# A nanobody against a Fis family transcriptional regulator

The target is a Fis family transcriptional regulator, possibly a single domain of the full protein.

Target sequence: MKALGKREMGRLERELVACLTDACETAKAEIVGFSWLTHRLDPEDFPGSLRITWVFEQEADKAAAVAGDAKARMLALTCQALDHAGIQLDHPAWHVRYDSEEACARVHGGDWGKRLQGH

Starting nanobody (VHH): EVQLVESGGGVVQPGRSLRLSCAASGFTFSSYVMHWVRQAPGKGLEWIGNILIYGYTFYNPSLKSLVTISRDDSTNTLYLQMNSLRAEDTAIYYCARGKGQSLSRSGPFDSWGKGTLVTVSS

A model of the two together, with the target as the first chain:
Amino acid sequence: MKALGKREMGRLERELVACLTDACETAKAEIVGFSWLTHRLDPEDFPGSLRITWVFEQEADKAAAVAGDAKARMLALTCQALDHAGIQLDHPAWHVRYDSEEACARVHGGDWGKRLQGH
Amino acid sequence: EVQLVESGGGVVQPGRSLRLSCAASGFTFSSYVMHWVRQAPGKGLEWIGNILIYGYTFYNPSLKSLVTISRDDSTNTLYLQMNSLRAEDTAIYYCARGKGQSLSRSGPFDSWGKGTLVTVSS
């Protein structure tokens, strides 16, 4: 793991956000039931702490996407965004999570702050 | 208890500039990506742009030369500067908070203001 300087971390997060936003908009046009994506990272543990969560409306849509061709697409879009941002991961798939509004509503009352911290 | 209150709307002549404000309360403003969205009469919602927690902005490509978004985390205020206003910019302008730390340009948004009306007419 590596700690990044404040300026370098700001630049990397800016580029990552731009690229993940583009990936999100692409996926909303292509993947049934996909709604939004987000990321979390700890600057003191980068890039290892990076997590990217793909959120669906319904659990059934998430399950279908993960079991089908959409999983490879989501991973490819994630890797493309990381590559454009200059972020190298040994195992990108280990950094990707899949979730749903339905599950968050059931378990955390719709509170994504709790949901994303509690993983 | 999240509240977003837009202000600064009104009637303005074509070619003029206008600055809108959005006062935020009930949450840690500095930790959220904030957005501006507008709705012209009889039209759907149009995303204007957003501003990230560290101040970088992204804009709808069709509007990026006409608008500037800024934030002041010390006063919990989001701003939209609009220049060279045209009749087609007549709309209700909303500020919106991104769901969680969502970066989506089209939502979902978890909180919205009531909007402020901008009318561009001679």

Both chains are numbered sequentially, without an antibody scheme. The site spans a target helix carrying Arg14, Val17, Ala18, Thr21, Asp22 and Glu25, a strand from Trp36 to His39, and the nearby Glu101 and Trp112. The binder's CDR2 loop lies against the helix, while CDR3 reaches both helix and strand. All structures and binding effects here are computed, not measured, and may be mistaken.

Each step mutates the best design so far, called the template.

## 1. L103Q, S104W and R105Y

In CDR3, Leu103 grazes target Thr21 and Leu37. Ser104 rests on target Cys24 and hydrogen-bonds to Glu25 and Lys28, while Arg105 contacts target Thr21 and Glu25 and forms a salt bridge with Asp22. Relative to the starting design, the three mutations are predicted to strongly disfavor complex formation.

No reliable binding geometry emerges. Two aromatic rings may fit poorly against this charged stretch of helix, though the individual effects cannot be separated.

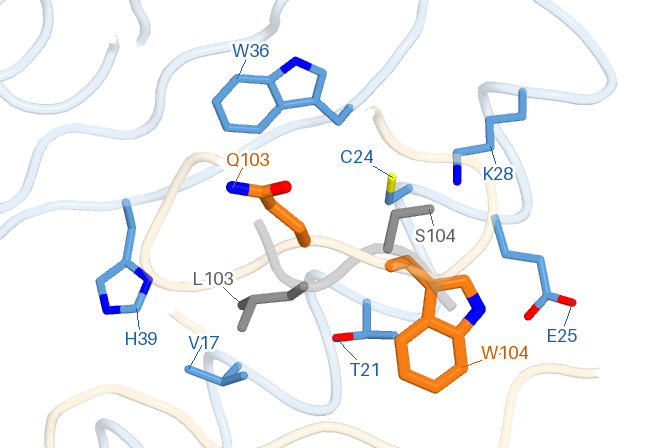
S104W and L103Q near target Thr21, Cys24, Glu25 and Lys28, with old side chains gray, new ones orange and target residues blue. Only one of the repeated predictions is pictured each time, with dashes for its possible hydrogen bonds; the discussion ignores those that don't recur across predictions.

## 2. L103Q

Binder Leu103, in light contact with target Thr21 and Leu37, now changes alone. The mutation raises predicted affinity, and this design becomes the template.

Gln103 only brushes target Thr21, Cys24, Trp36 and Leu37. The clearer gains appear in CDR2, where Leu52 meets target Glu13, and Tyr54 adds contact with target Met9 and a backbone hydrogen bond to Glu13. A polar side chain may suit the lightly engaged position 103, letting the binder settle differently. Suspicion for the loss in step 1 now falls on S104W, R105Y or both.

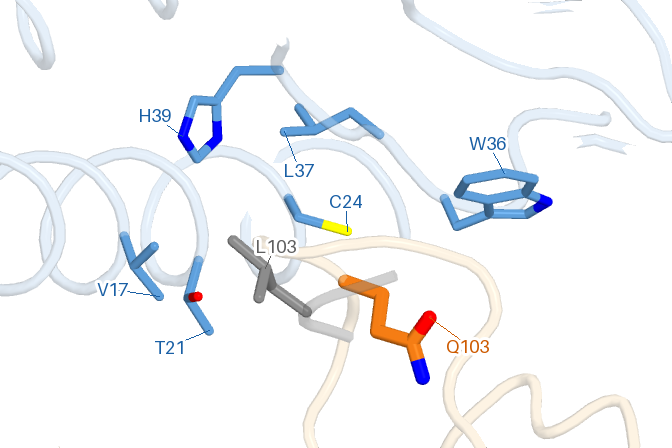
L103Q beside target Thr21, Cys24, Trp36 and Leu37.

## 3. L52Y

Leu52 of CDR2 lies against target Glu13 and Val17. With L52Y, the binder's modelled hold on the target loosens.

Tyr52 keeps only the Val17 contact. Binder Gln103 engages more closely, but hydrogen bonds disappear between binder Tyr54 and target Glu13, and between binder Ser102 and target His39. The larger ring probably disturbs how CDR2 sits on the helix.

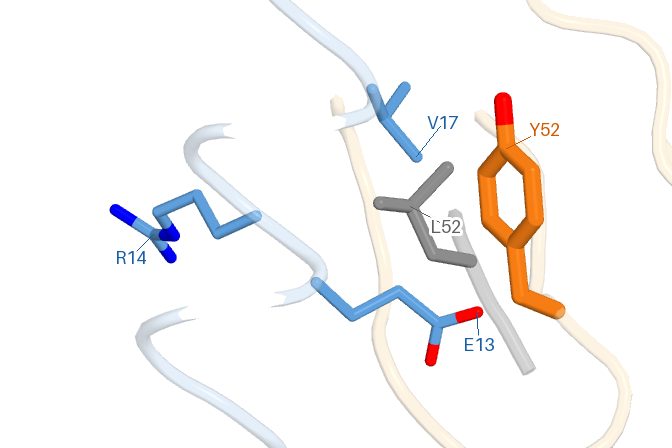
L52Y beside target Glu13, Arg14 and Val17.

## 4. F58Y, Q103Y and S104D

Phe58 of CDR2 covers target Arg14, Val17 and Ala18. In CDR3, Gln103 skims helix and strand, and Ser104 hydrogen-bonds to target Glu25. Compared with the template, this combination is expected to make complex formation much less favorable.

The binder cannot be placed with confidence. Asp104 would bring a negative charge close to target Glu25, a plausible source of repulsion, but either new tyrosine could also contribute.

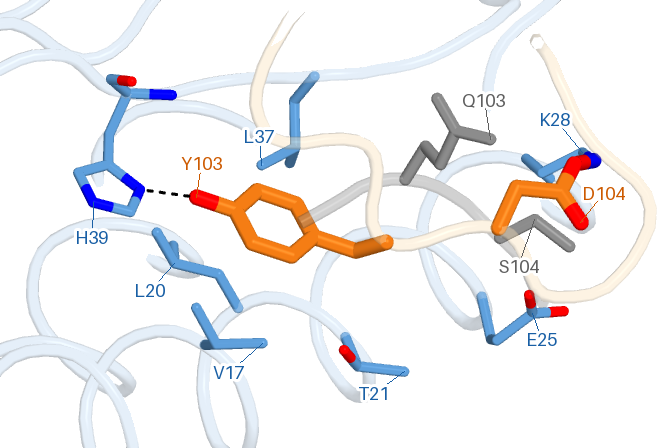
Q103Y and S104D near target Thr21, Glu25, Lys28 and Leu37.

## 5. Q101A

Gln101 of CDR3 makes a backbone hydrogen bond to Thr38 on the target strand. Trimming it to alanine lowers computed affinity.

That bond survives, and new hydrogen bonds join binder Tyr32 to target Asp111 and binder Tyr56 to target Arg14, while binder Tyr54 loses its bond to target Glu13. These mixed changes do not clearly explain the result.

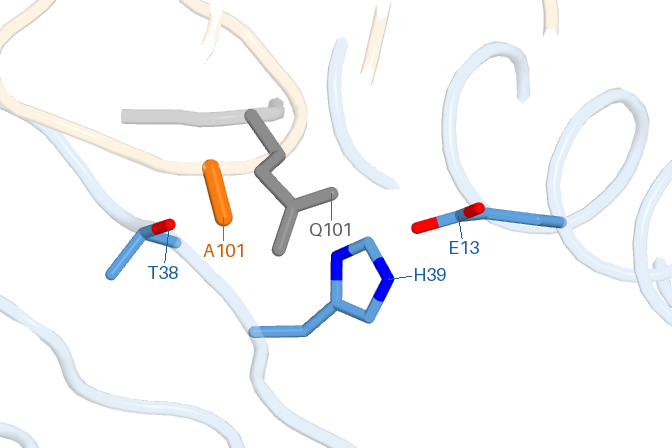
Q101A with target Glu13, Thr38 and His39.

## 6. Y54R, Y56I and G100Y

In CDR2, Tyr54 covers target Met9, Gly10 and Glu13, and Tyr56 covers target Gly10, Arg11 and Arg14. Gly100 of CDR3 just reaches target Trp36 and Thr38. With all three replaced, the predicted hold loosens greatly.

There is no dependable structure to inspect. Glycine leaves a flat patch on a helix, so target Gly10 may be best covered by aromatic rings. Tyrosine at binder position 100 may also crowd the strand.

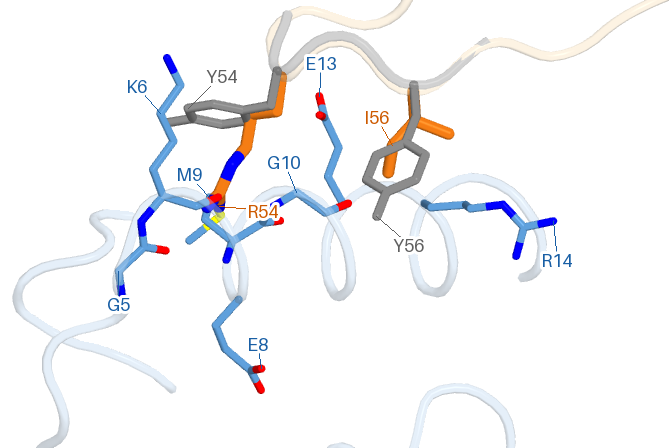
Y54R and Y56I, superimposed on the template's pose, near target Met9, Gly10, Glu13 and Arg14.

## 7. S102W

Ser102 of CDR3 sits between helix and strand, touching target Leu20, with a backbone hydrogen bond to Thr21 and a hydrogen bond to His39. Relative to the template, S102W seems in the model to disfavor association.

Trp102 lies against target Thr21, Cys24 and Leu37 without either hydrogen bond. The binder shifts, its Tyr54 reaching target Pro43 as its Phe58 leaves target Ala18. The indole is probably too large for the original arrangement.

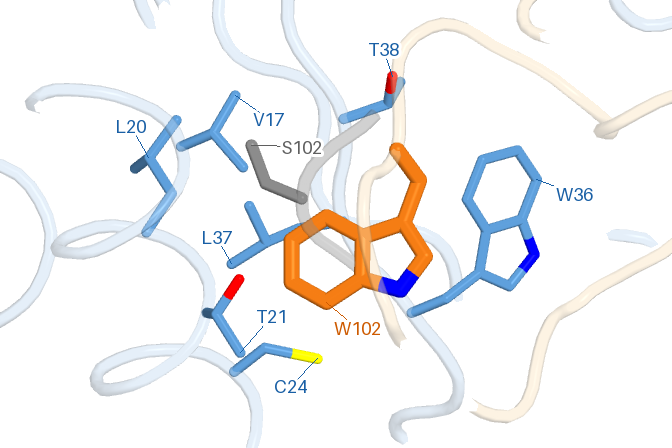
S102W among target Leu20, Thr21, Cys24 and Leu37.

## 8. Y56R, K99S and S102R

Binder Tyr56 rests on target Gly10, Arg11 and Arg14, and binder Ser102 links helix and strand. Lys99 of CDR3 lies along target Trp36 and forms a salt bridge with Glu101. Together, the mutations sharply lower predicted affinity.

No well-defined complex results. Possible causes include a positive charge facing two target arginines, a lost salt bridge and a long side chain in the space that held Ser102.

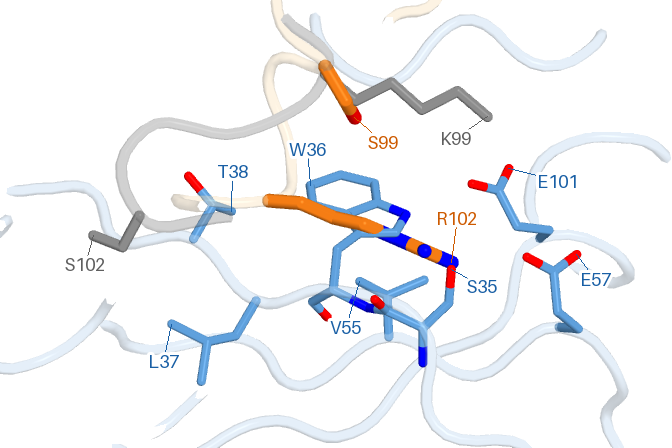
S102R and K99S, superimposed on the template's pose, near target Trp36, Leu37, Thr38 and Glu101.

## 9. G100M and R105T

Both CDR3 residues make only glancing contacts in the template, Gly100 with target Trp36 and Thr38, and Arg105 with target Thr21 and Glu25. With this pair of mutations, the computed hold becomes far weaker.

The binder's placement is uncertain, and the light contacts do not explain so large a loss. Glycine may permit a necessary loop shape, or arginine may complement the nearby acidic residues of the target.

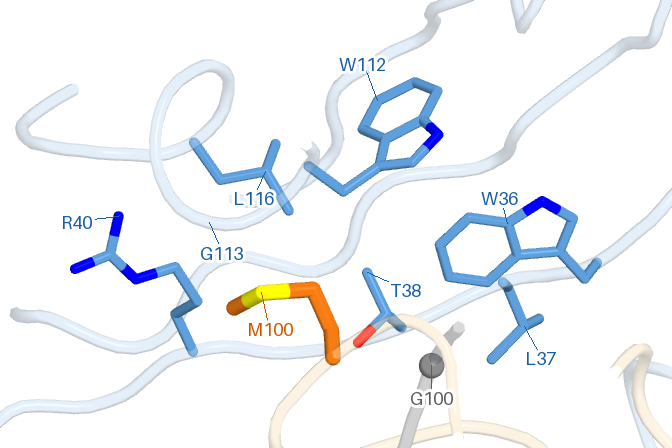
G100M near target Trp36, Thr38 and Trp112.

## 10. Y32S, Y54W and Q103S

Tyr32 of CDR1 grazes target Gly113. Binder Tyr54 covers target Met9, Gly10 and Glu13, and binder Gln103 skims helix and strand. The three mutations are predicted to leave complex formation about as favorable as before, and the template is retained.

Ser32 has no persistent contact, and Ser103 makes a backbone hydrogen bond to target Thr21. Trp54 preserves the tyrosine's contacts and extends to target Lys6. Position 54 appears to accept another aromatic ring, although opposing effects could be cancelling.

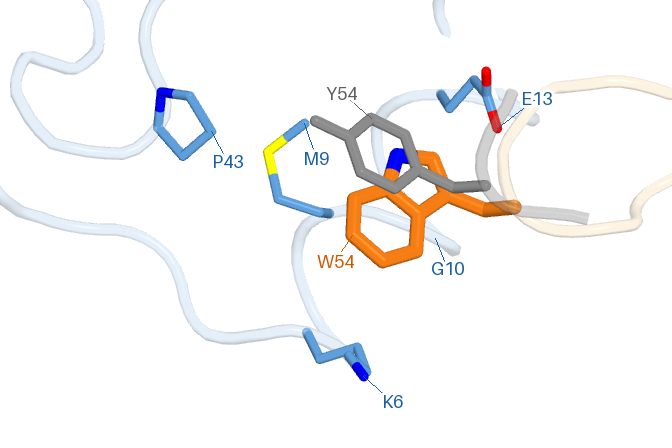
Y54W beside target Lys6, Met9, Gly10 and Glu13.

## 11. S104I

Binder Ser104 hydrogen-bonds to target Glu25. Replacing it with isoleucine lowers the expected affinity.

Ile104 instead contacts target Val17, while binder Tyr54 reaches target Pro43 and binder Phe58 loses target Ala18. The same changes in CDR2 accompany S102W, suggesting that bulk in this part of CDR3 displaces the binder.

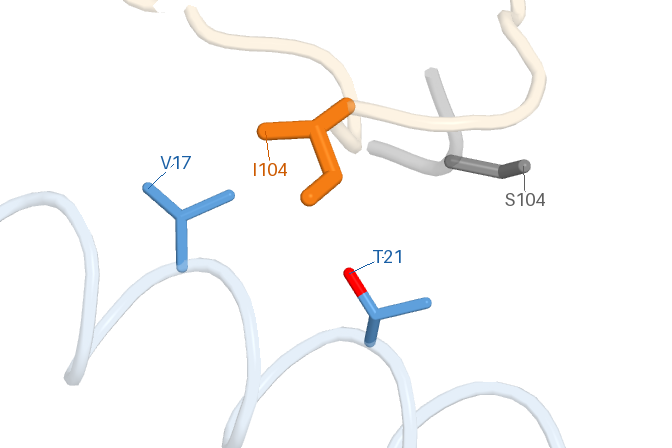
S104I near target Val17 and Thr21, with the template superimposed on the variant's pose.

## 12. F58Y

Binder Phe58 lies over target Arg14, Val17 and Ala18. With a hydroxyl added to its ring, the modelled hold slackens.

Tyr58 hydrogen-bonds to the backbone of target Ala18 but gives up the ring's packing, and binder Leu52 and Tyr54 also lose contacts. The new bond apparently does not repay the loss of a close nonpolar fit.

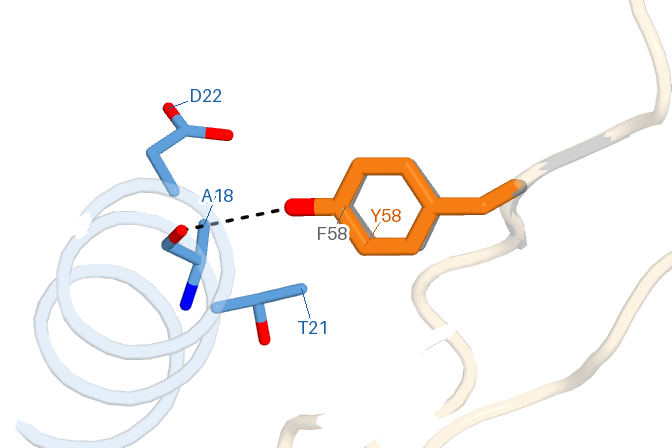
F58Y near target Ala18, Thr21 and Asp22, with the template superimposed on the variant's pose.

## 13. S102T and Q103S

Binder Ser102 touches target Leu20 and bonds to Thr21 and His39, while its neighbor Gln103 is loosely engaged. Relative to the template, the pair of mutations is predicted to favor complex formation, and both are carried forward.

Thr102 nestles against target Leu20, Leu37 and Thr38, although the serine's hydrogen bonds are not seen. Ser103 only brushes target Thr21. Threonine's extra methyl group plausibly fills a small nonpolar space between helix and strand, but neither mutation is tested alone.

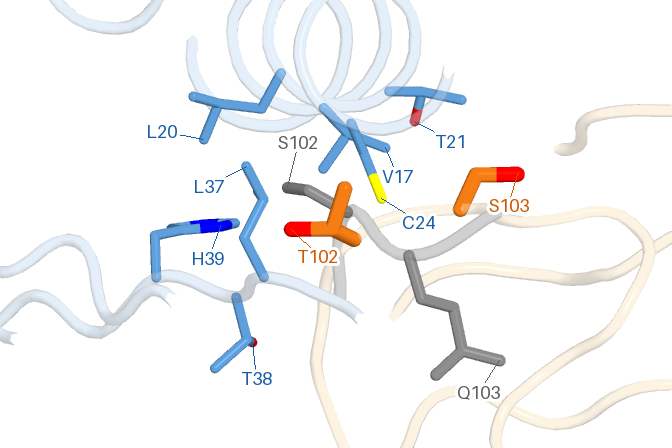
S102T and Q103S among target Leu20, Thr21, Leu37 and Thr38.

## 14. F58W

In the new template, binder Phe58 rests on target Val17 and Ala18. Enlarging it to tryptophan reduces predicted affinity.

Trp58 retains only the Ala18 contact. Taken with F58Y, this suggests that the patch suits a plain phenyl ring better than a larger or more polar one.

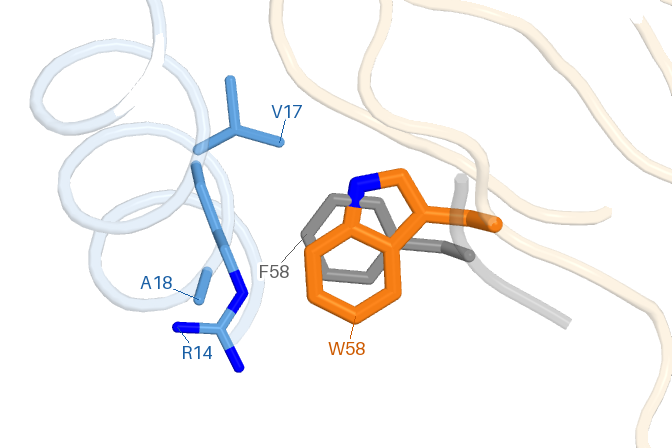
F58W beside target Arg14, Val17 and Ala18.

## 15. Q101S and T102S

Binder Gln101 makes its backbone bond to target Thr38, and binder Thr102 fits against target Leu20, Leu37 and Thr38. With serine at both positions, the computed hold loosens.

Ser101 keeps the backbone bond and adds packing and a hydrogen bond with target His39. Ser102, however, only grazes target Val17, Leu37 and Thr38. Losing the methyl group is a likely cost, though step 5 suggests that shortening Gln101 may also matter.

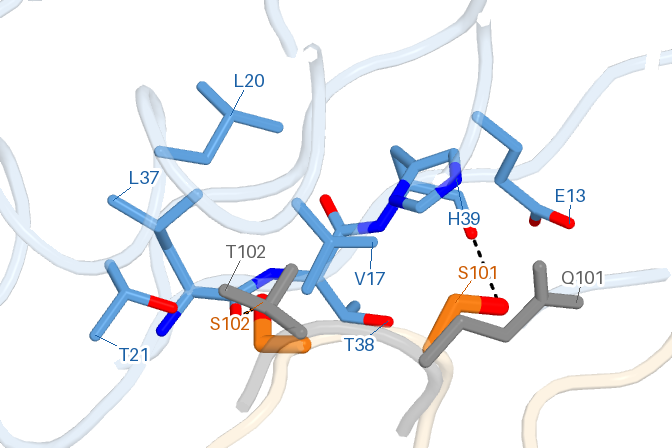
T102S and Q101S near target Leu20, Leu37, Thr38 and His39.

## 16. I53V, K99S and S104M

Ile53 of CDR2 makes a backbone hydrogen bond to target Glu13. Binder Lys99 lies against target Trp36 and Trp112 and pairs with Glu101, while binder Ser104 skims target Glu25 and Lys28. Against the template, these mutations are expected to disfavor association.

Val53 keeps the backbone bond, and Met104 meets target Cys24. Ser99 still touches both tryptophans but cannot form the salt bridge. Elsewhere, binder Thr102 loses target Leu37, and target Asp111 gains both a salt bridge with binder Arg97 and a like-charged neighbor in binder Asp110. The missing lysine charge and the bulk at 104 are both plausible causes.

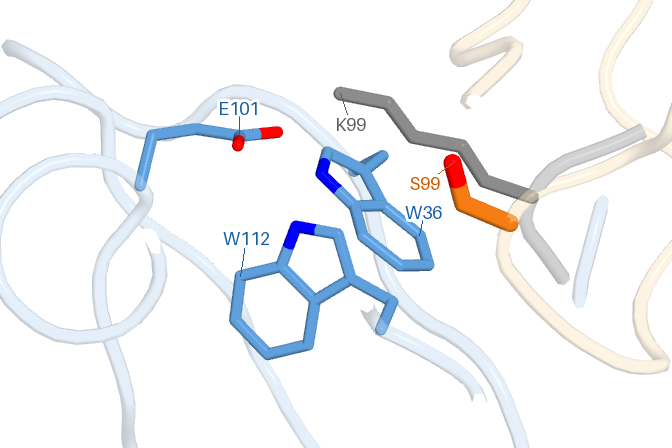
K99S with target Trp36, Glu101 and Trp112.

## 17. I53R, S104A and S106G

Binder Ile53 has its backbone bond to target Glu13. In CDR3, Ser104 lightly touches target Glu25 and Lys28, and Ser106 has no lasting contact. With these three mutations, the predicted hold tightens greatly, and all are kept.

Arg53 forms a salt bridge with target Glu13. Ala104 sits against target Thr21 and makes a backbone hydrogen bond to it, while Gly106 stays free of steady contact. Binder Arg105 regains its salt bridge with target Asp22, and binder Leu52 trades target Glu13 for Arg14. Charge pairing and a closer-fitting, more pliable CDR3 may both contribute, but their shares are unknown.

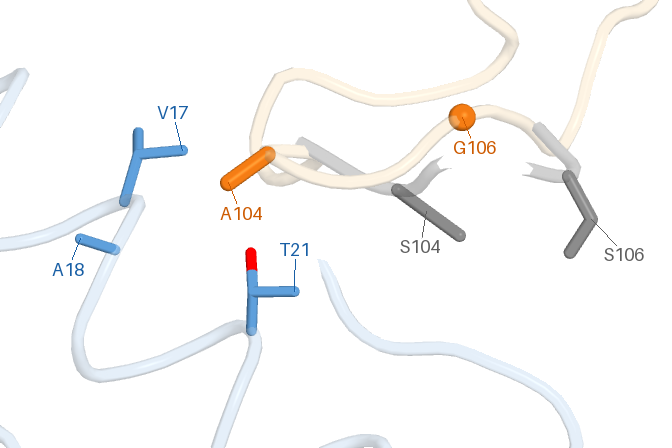
S104A and S106G near target Val17, Ala18 and Thr21, with the previous template superimposed on the variant's pose.

## What the target asks of a binder

The design from step 17 is the best overall. It carries I53R, S102T, L103S, S104A and S106G, has a confidently modelled interface, and is predicted to bind far better than the starting nanobody.

Final sequence: EVQLVESGGGVVQPGRSLRLSCAASGFTFSSYVMHWVRQAPGKGLEWIGNILRYGYTFYNPSLKSLVTISRDDSTNTLYLQMNSLRAEDTAIYYCARGKGQTSARGGPFDSWGKGTLVTVSS

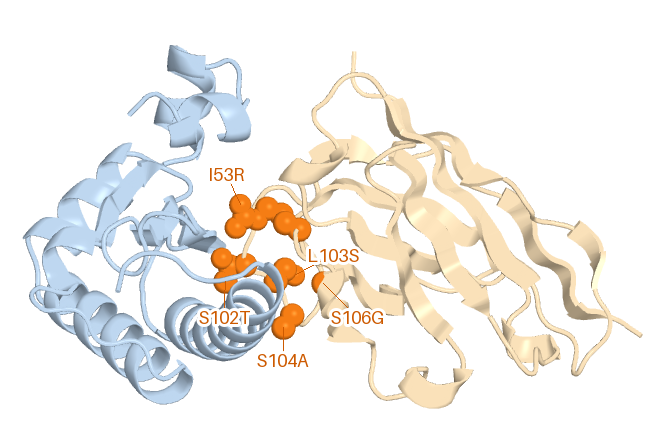
The whole final complex, with the target pale blue, the binder pale orange and side chains that differ from the start as orange spheres.

Along the helix, the predictions favor a closely fitted CDR2. Binder Leu52 and Phe58 cover target Arg14 and Val17, and aromatic rings at binder positions 54 and 56 surround target Gly10. The favored design also meets the target's acids with positive charges: binder Arg53, Lys99 and Arg105 pair with target Glu13, Glu101 and Asp22, respectively. The evidence for these charges, and for the rings at 54 and 56, comes only from combined mutations.

In CDR3, the predictions favor keeping Gln101 beside target Thr38, while Lys99 and the unvaried Pro108 cover target Trp36. Compact residues suit much of the loop: glycine at 100 and 106, threonine at 102 against target Leu20 and Leu37, a polar residue at 103, and alanine at 104 against target Thr21. Most of these preferences also rest on combined changes.

The predictions argue against enlarging binder Leu52 or Phe58, shortening Gln101, or placing bulky side chains at 102 or 104. On this surface, a new contact seldom appears to repay disturbing the fit along the helix and strand.